# Editing a minibinder against a trafficking protein particle complex subunit

The target is a trafficking protein particle complex subunit from Hepatospora eriocheir.

Target sequence: MKSEIKEFYIVNESGNLIYSKTNKNLSKNDECILASSLTSLYEIAKEVLNSNNNSLFICMKENEISIYRTLTNLTFIFLAEGRVSENYFGKIYKKFSMCVLSNPFYNTNMTCDDFY

Starting binder: PSEKELKLAYARFVKDVLVNLLGIPIKGDEVIVEFPPKKSKDPSDRPKYIKFKAGDEDIKAELN

Predicted structure:
Amino acid sequence: MKSEIKEFYIVNESGNLIYSKTNKNLSKNDECILASSLTSLYEIAKEVLNSNNNSLFICMKENEISIYRTLTNLTFIFLAEGRVSENYFGKIYKKFSMCVLSNPFYNTNMTCDDFY
Amino acid sequence: PSEKELKLAYARFVKDVLVNLLGIPIKGDEVIVEFPPKKSKDPSDRPKYIKFKAGDEDIKAELN
């Protein structure tokens, strides 16, 4: 059963937040802290577990954070009640790719109205 | 990174991100970390996870 995504973030290869969709009124500084913290946890987990995986799932009682890292070092972060599947991420990434084609400045300010 | 560094990173993550930014109701910031069993013939087939308890929440960080 698919879970509704509550929050969604994209972090670029430099660690900067380039897109957010959330129902919270977080400051830009707080969003940057969120992005850097999740990126850091992903990297530390890979190093400690000596793993070359491209995704990390943080499973909690009522929530799950799904983190996907691309080969180009973009980080896609989802908060939902359950795991965001690789198939669903693939659909999101296809949409991202289309938005990149229409926006040469995506890496500093990304606009895309309908990821999901 | 050492186990101490990982524990510190997850303690900060629980406090700064899960509780403060995402509003997930986790009491306290005590972290107990459990690593997976070492034994496996094929590392690509082993479960890659870290389990920890943060207050009253059981959390599993799983690489896939």

All structures and binding outcomes here are computer predictions, not measurements.

## 1. K60→W and L63→W

Both edits fall in the binder's third strand. K60 shares a backbone hydrogen bond with target C59, while L63 rests against target Y42, A45, K46, L49 and L56.

The design ranks better than the start and becomes the running best. W60 keeps the backbone bond and also packs against C59, and W63 touches target A45, L49, S51, N53 and L56. The broad rings may bury more surface, but this comparison cannot separate their contributions.

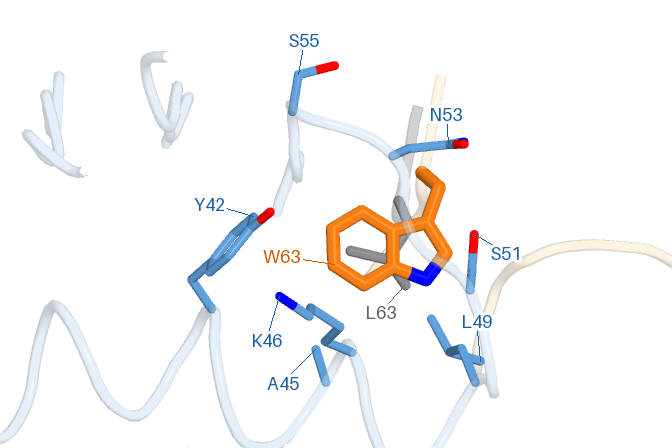
The L63→W edit, with the old side chain in gray, the new one in orange and target residues including A45, L49, S51 and N53 in blue. Throughout, dashed lines are the polar contacts of just the one model drawn; some don't hold up in repeat predictions, and the text doesn't count them.

## 2. E57→R and N64→G

In the same strand, E57 touches target M60 and hydrogen-bonds to the backbone of target K61. The binder's terminal N64 bonds through its backbone to target S55 and lies against target F57.

The predicted effect is negative, so neither edit is kept. R57 finds no lasting partner, and G64 bonds to S55 but has no side chain to cover F57. Either loss could be responsible.

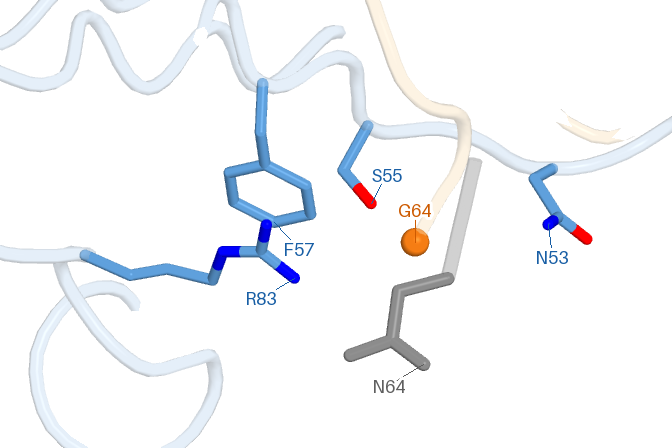
The N64→G edit beside target N53, S55, F57 and R83.

## 3. W63→L

This edit restores the starting leucine while leaving binder W60 in place. The outgoing ring spans target A45, L49, S51, N53 and L56.

The design ranks far worse, and W63 stays. Leucine reaches the same residues plus target Y42 and K46, so local contacts do not explain the drop. Elsewhere, binder Y10 loses its hydrogen bond to target L41 and its packing against I44 and A45. With W60 present, W63 may help seat the binder's helix.

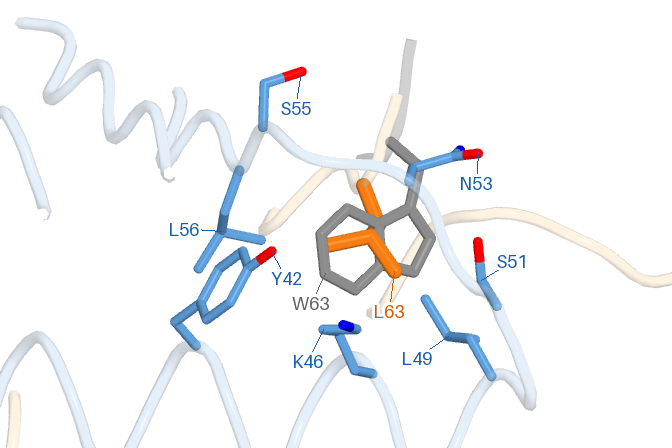
The W63→L edit among target Y42, K46, L49, N53 and L56.

## 4. E57→H

Here the binder's E57 changes alone. In the running best it leans on target M60 and hydrogen-bonds to the target backbone at K61.

Histidine is predicted to weaken binding greatly and is discarded. The modelled pose is too uncertain for new contacts to be read. One possibility is that the ring cannot accept a backbone hydrogen bond as the flexible glutamate does.

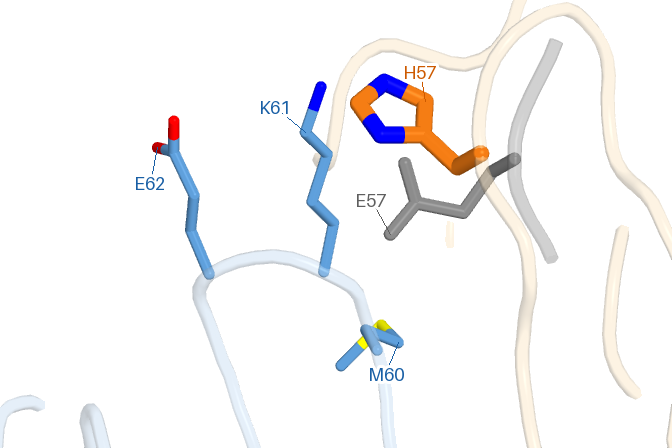
The E57→H edit near target M60, K61 and E62.

## 5. W63→T

A small, polar threonine replaces the binder ring that covers target A45, L49, S51, N53 and L56.

The result is a predicted loss, leaving the running best unchanged. T63 touches and hydrogen-bonds to target S51 but leaves the hydrophobic residues behind. A polar bond at the edge of this patch probably cannot make up for the missing packing.

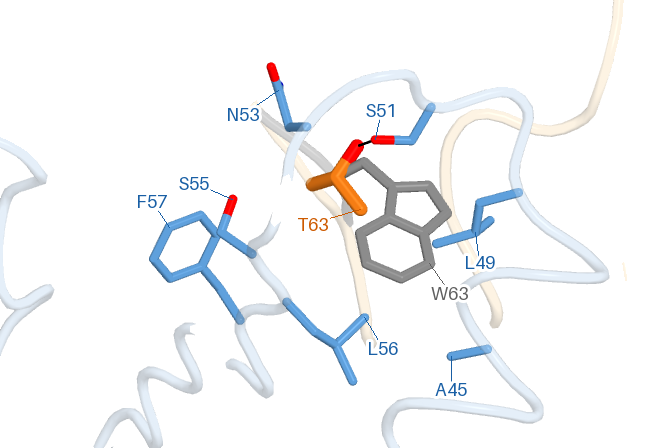
The W63→T edit with target A45, L49, S51 and L56.

## 6. E57→Q and W63→L

These edits sit toward opposite ends of the third strand. E57 engages target M60 and K61, and W63 lies on the target patch around A45, L49 and L56.

Together they rank worse and are dropped. Q57 only grazes M60 and K61. L63 still covers the patch, but binder Y10 again loses its bond to target L41, which may contribute. The contacts do not show why the loss is milder than with leucine alone.

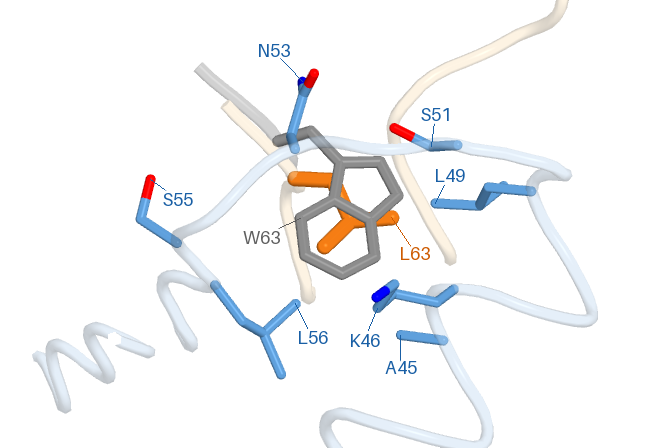
The W63→L edit against target A45, K46, L49, N53 and L56.

## 7. E57→D and A61→I

The first edit shortens the binder side chain that reaches target M60 and K61. The second enlarges A61, a third-strand residue that just brushes target L56, F57 and I58.

The pair is predicted to destabilize the complex substantially and is not kept. I61 packs against target L41, L56 and I58, but D57 hardly reaches K61, and binder Y10 loses its bond to L41. Aspartate may be too short, or isoleucine may crowd the binder's helix.

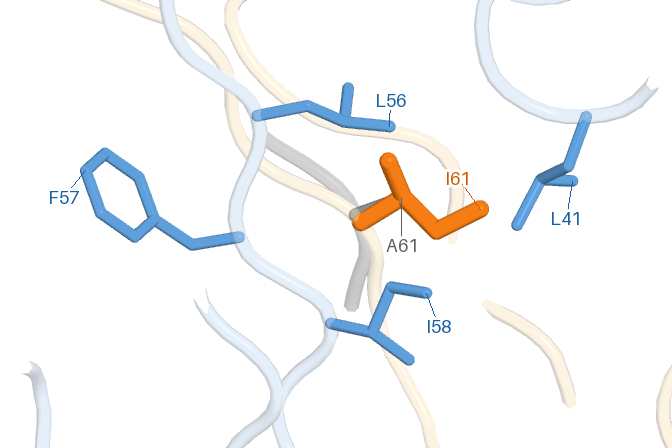
The A61→I edit facing target L41, L56, F57 and I58.

## 8. F13→L

In the binder's helix, F13 lays its ring against S40, L41 and I44 of a target helix. Leucine is also hydrophobic, but smaller.

A large predicted loss follows, so F13 remains. L13 touches target S37, S40 and L41 but misses I44, and binder E57 loses its bond to target K61. The site appears to need the ring's reach and flat face, beyond hydrophobicity alone.

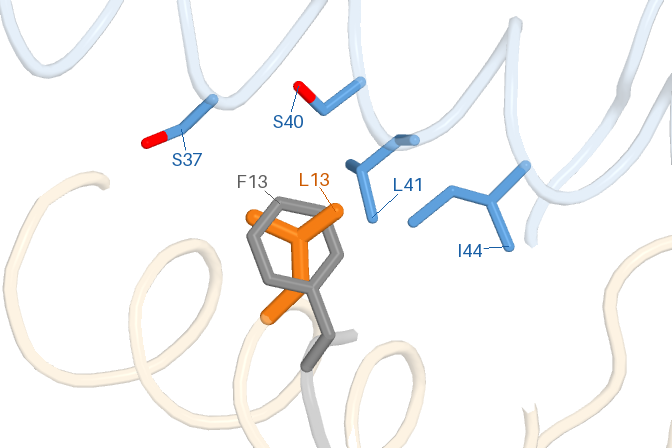
The F13→L edit alongside target S37, S40, L41 and I44.

## 9. Y10→F

Y10, a helical turn from binder F13, hydrogen-bonds to the backbone of target L41 and packs against L41, I44, A45 and V48. The edit removes only its hydroxyl group.

This design ranks far worse and is set aside. F10 retains contact with L41 alone, and binder F13 slips off target S40 and I44. The hydroxyl probably anchors the ring and helps position the neighbouring packing.

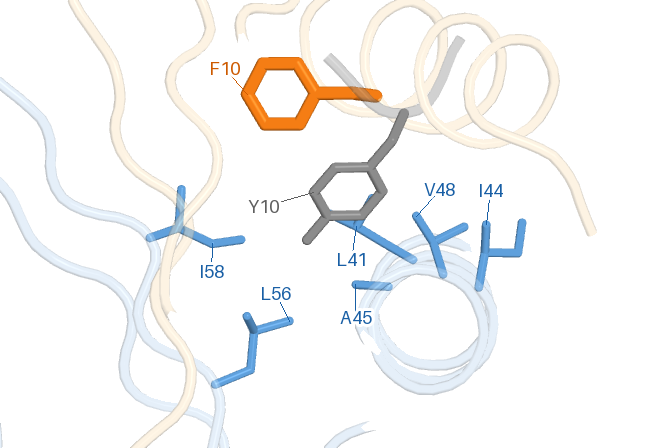
The Y10→F edit with target L41, I44, A45 and V48.

## 10. Y10→G and E62→R

Glycine removes the binder side chain that contacts target L41, I44, A45 and V48. In the third strand, E62 pairs with the backbone of target F57 and forms a salt bridge with target R83.

The predicted effect is strongly negative, and both edits are discarded. G10 has no persistent contact. R62 keeps the backbone bond but brings a positive charge close to R83. Lost packing, charge repulsion and glycine's tendency to loosen helices could all contribute.

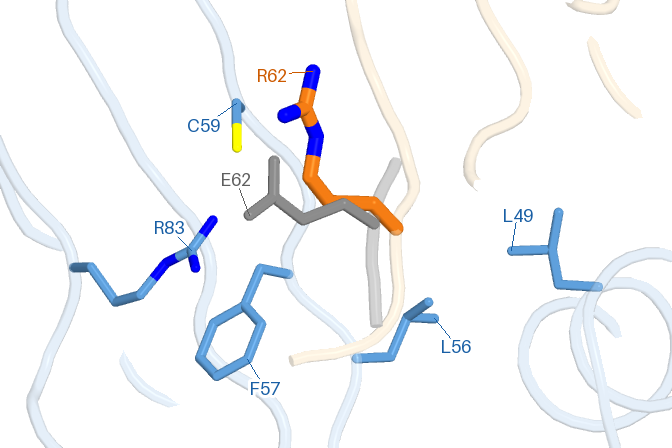
The E62→R edit near target F57, C59 and R83.

## 11. L6→W and E62→Q

L6, early in the binder's helix, only skims target V48. E62 holds its backbone bond to target F57 and its salt bridge to target R83.

The design ranks about level with the running best and does not replace it. W6 makes no stable contact, while Q62 keeps the backbone bond and hydrogen-bonds to R83. A neutral partner for R83 may be enough, although the two edits could also offset each other.

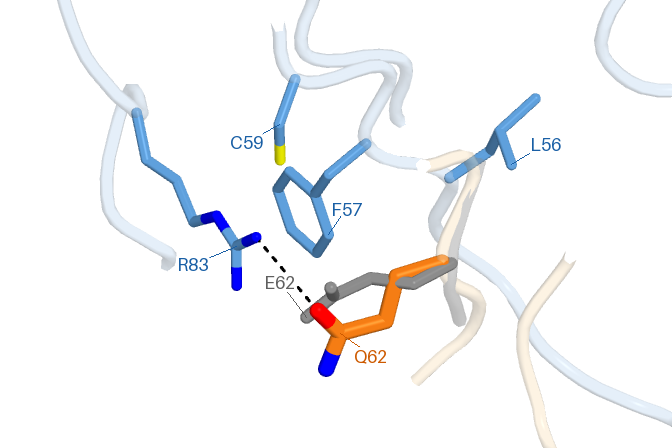
The E62→Q edit beside target L56, F57, C59 and R83.

## 12. V17→I and A61→W

Both edits add bulk to the binder. V17 in the helix touches target L41, and A61 in the third strand sits lightly against target L56, F57 and I58.

Binding is predicted to weaken sharply, so neither edit survives. I17 reaches target S37 as well as L41, and W61 packs against L56 and I58. These added contacts do not explain the loss. Crowding at position 61 would fit design 7 too, but neither design isolates it.

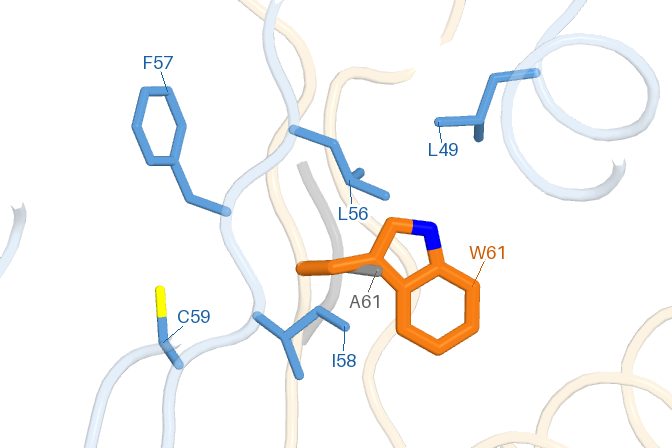
The A61→W edit next to target L56, F57, I58 and C59.

## 13. W63→V

Valine puts a short, branched hydrophobic side chain where binder W63 meets target A45, L49, S51, N53 and L56.

The predicted loss is large, and tryptophan is retained. V63 reaches only L49 and S51, and binder Y10 loses its bond to target L41. As with leucine in design 3, part of the cost may come from a shift at the binder's helix.

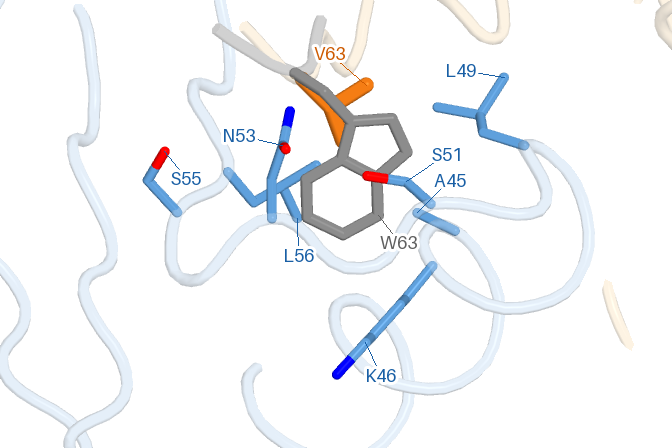
The W63→V edit among target A45, L49, S51, N53 and L56.

## 14. W60→N

The binder's W60 pairs with target C59 through the backbone and rests its ring on that residue. Asparagine is much smaller and polar.

The edit brings a predicted gain, making this the running best. N60 has no consistent target contact, and the modelled pose changes: binder W63 leaves the target patch around A45, L49 and L56, and binder F35 occupies it. Contacts at position 60 do not explain the gain, which may reflect this rearrangement.

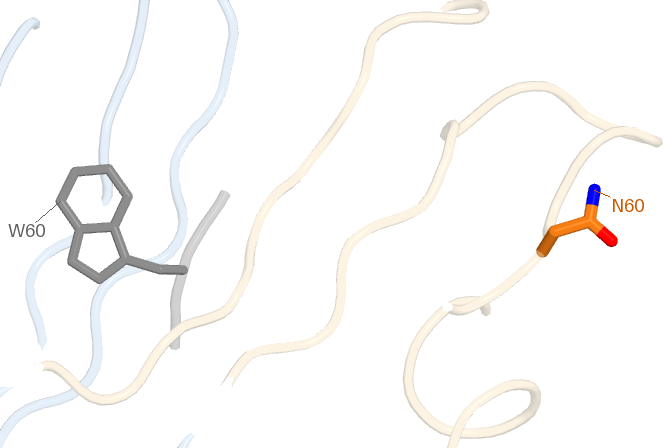
The W60→N edit, with the old binder laid onto the new pose and no target residue near enough to draw.

## 15. F35→V and I50→V

In the new running best, the binder's loop residue F35 contacts target Y42, A45, K46, L49, S51, N53, S55 and L56. I50, in the binder's second strand, touches target L49.

The design ranks worse, so both residues stay. V35 loses steady contact, and V50 only brushes target V48 and L49. The valines are probably too short to maintain the packing, though the cost of each is unknown.

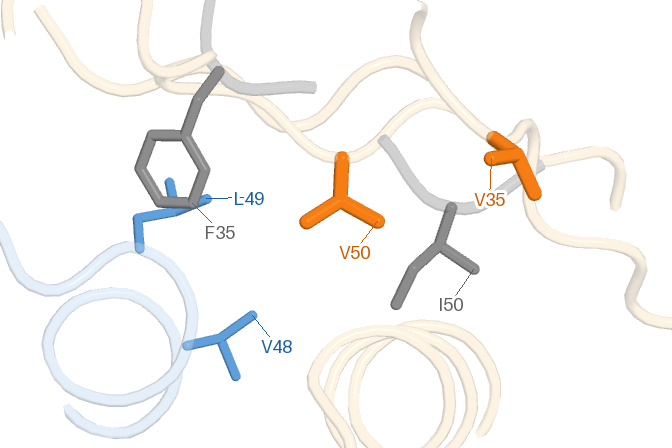
The F35→V and I50→V edits near target V48 and L49, with the old binder laid onto the new pose.

## 16. L6→R and W63→L

With N60 in place, binder L6 makes only glancing contact with target V48, and binder W63 has no steady hold on the target.

The pair is predicted to stabilize the complex and is carried forward. R6 still only grazes V48, but L63 settles against target Y42, A45, K46, L49, N53 and L56, and binder N60 pairs with the backbone of target C59. Unlike in design 3, leucine replaces a disengaged tryptophan, which may explain the opposite outcome. A contribution from R6 cannot be excluded.

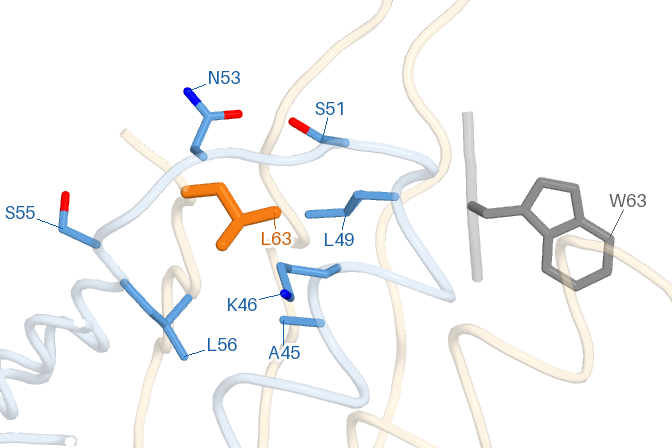
The W63→L edit with target A45, K46, L49, N53 and L56, with the old binder laid onto the new pose.

## The overall best design

Design 16 is the overall best and ranks far better than the start, with a confidently predicted interface. Its net edits are L6→R and K60→N, since position 63 returns to leucine.

Final binder: PSEKERKLAYARFVKDVLVNLLGIPIKGDEVIVEFPPKKSKDPSDRPKYIKFKAGDEDINAELN

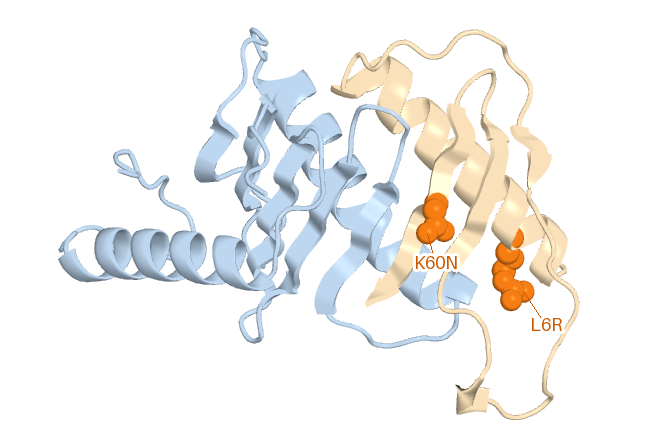
The whole final complex, with the target in pale blue, the binder in pale orange and side chains that differ from the start as orange spheres.

## What this target wants from a binder

The predictions favor a binder helix with aromatic side chains facing target L41 and I44. Single edits support tyrosine at binder position 10, with its hydroxyl bonded to the target backbone, and phenylalanine at 13. Binder V14, V17, L18, L21 and L22 extend this hydrophobic face in the final model.

They also favor a binder strand whose backbone pairs with target S55, F57 and C59. Along it, glutamate is preferred at 57, and asparagine ranks above tryptophan at 60. Position 62 suits a partner for target R83, either glutamate or possibly glutamine. Position 63 suits a hydrophobic side chain long enough to span target A45, L49 and L56: tryptophan alongside binder W60, or leucine alongside N60 and R6.

The predictions argue against trimming the binder's aromatics at 10 and 13, placing histidine at 57, or using valine or threonine at 63. Less certainly, because the edits come in pairs, they disfavor other replacements at 57, bulk at 61, positive charge at 62, glycine at 64 and smaller side chains at 35 and 50.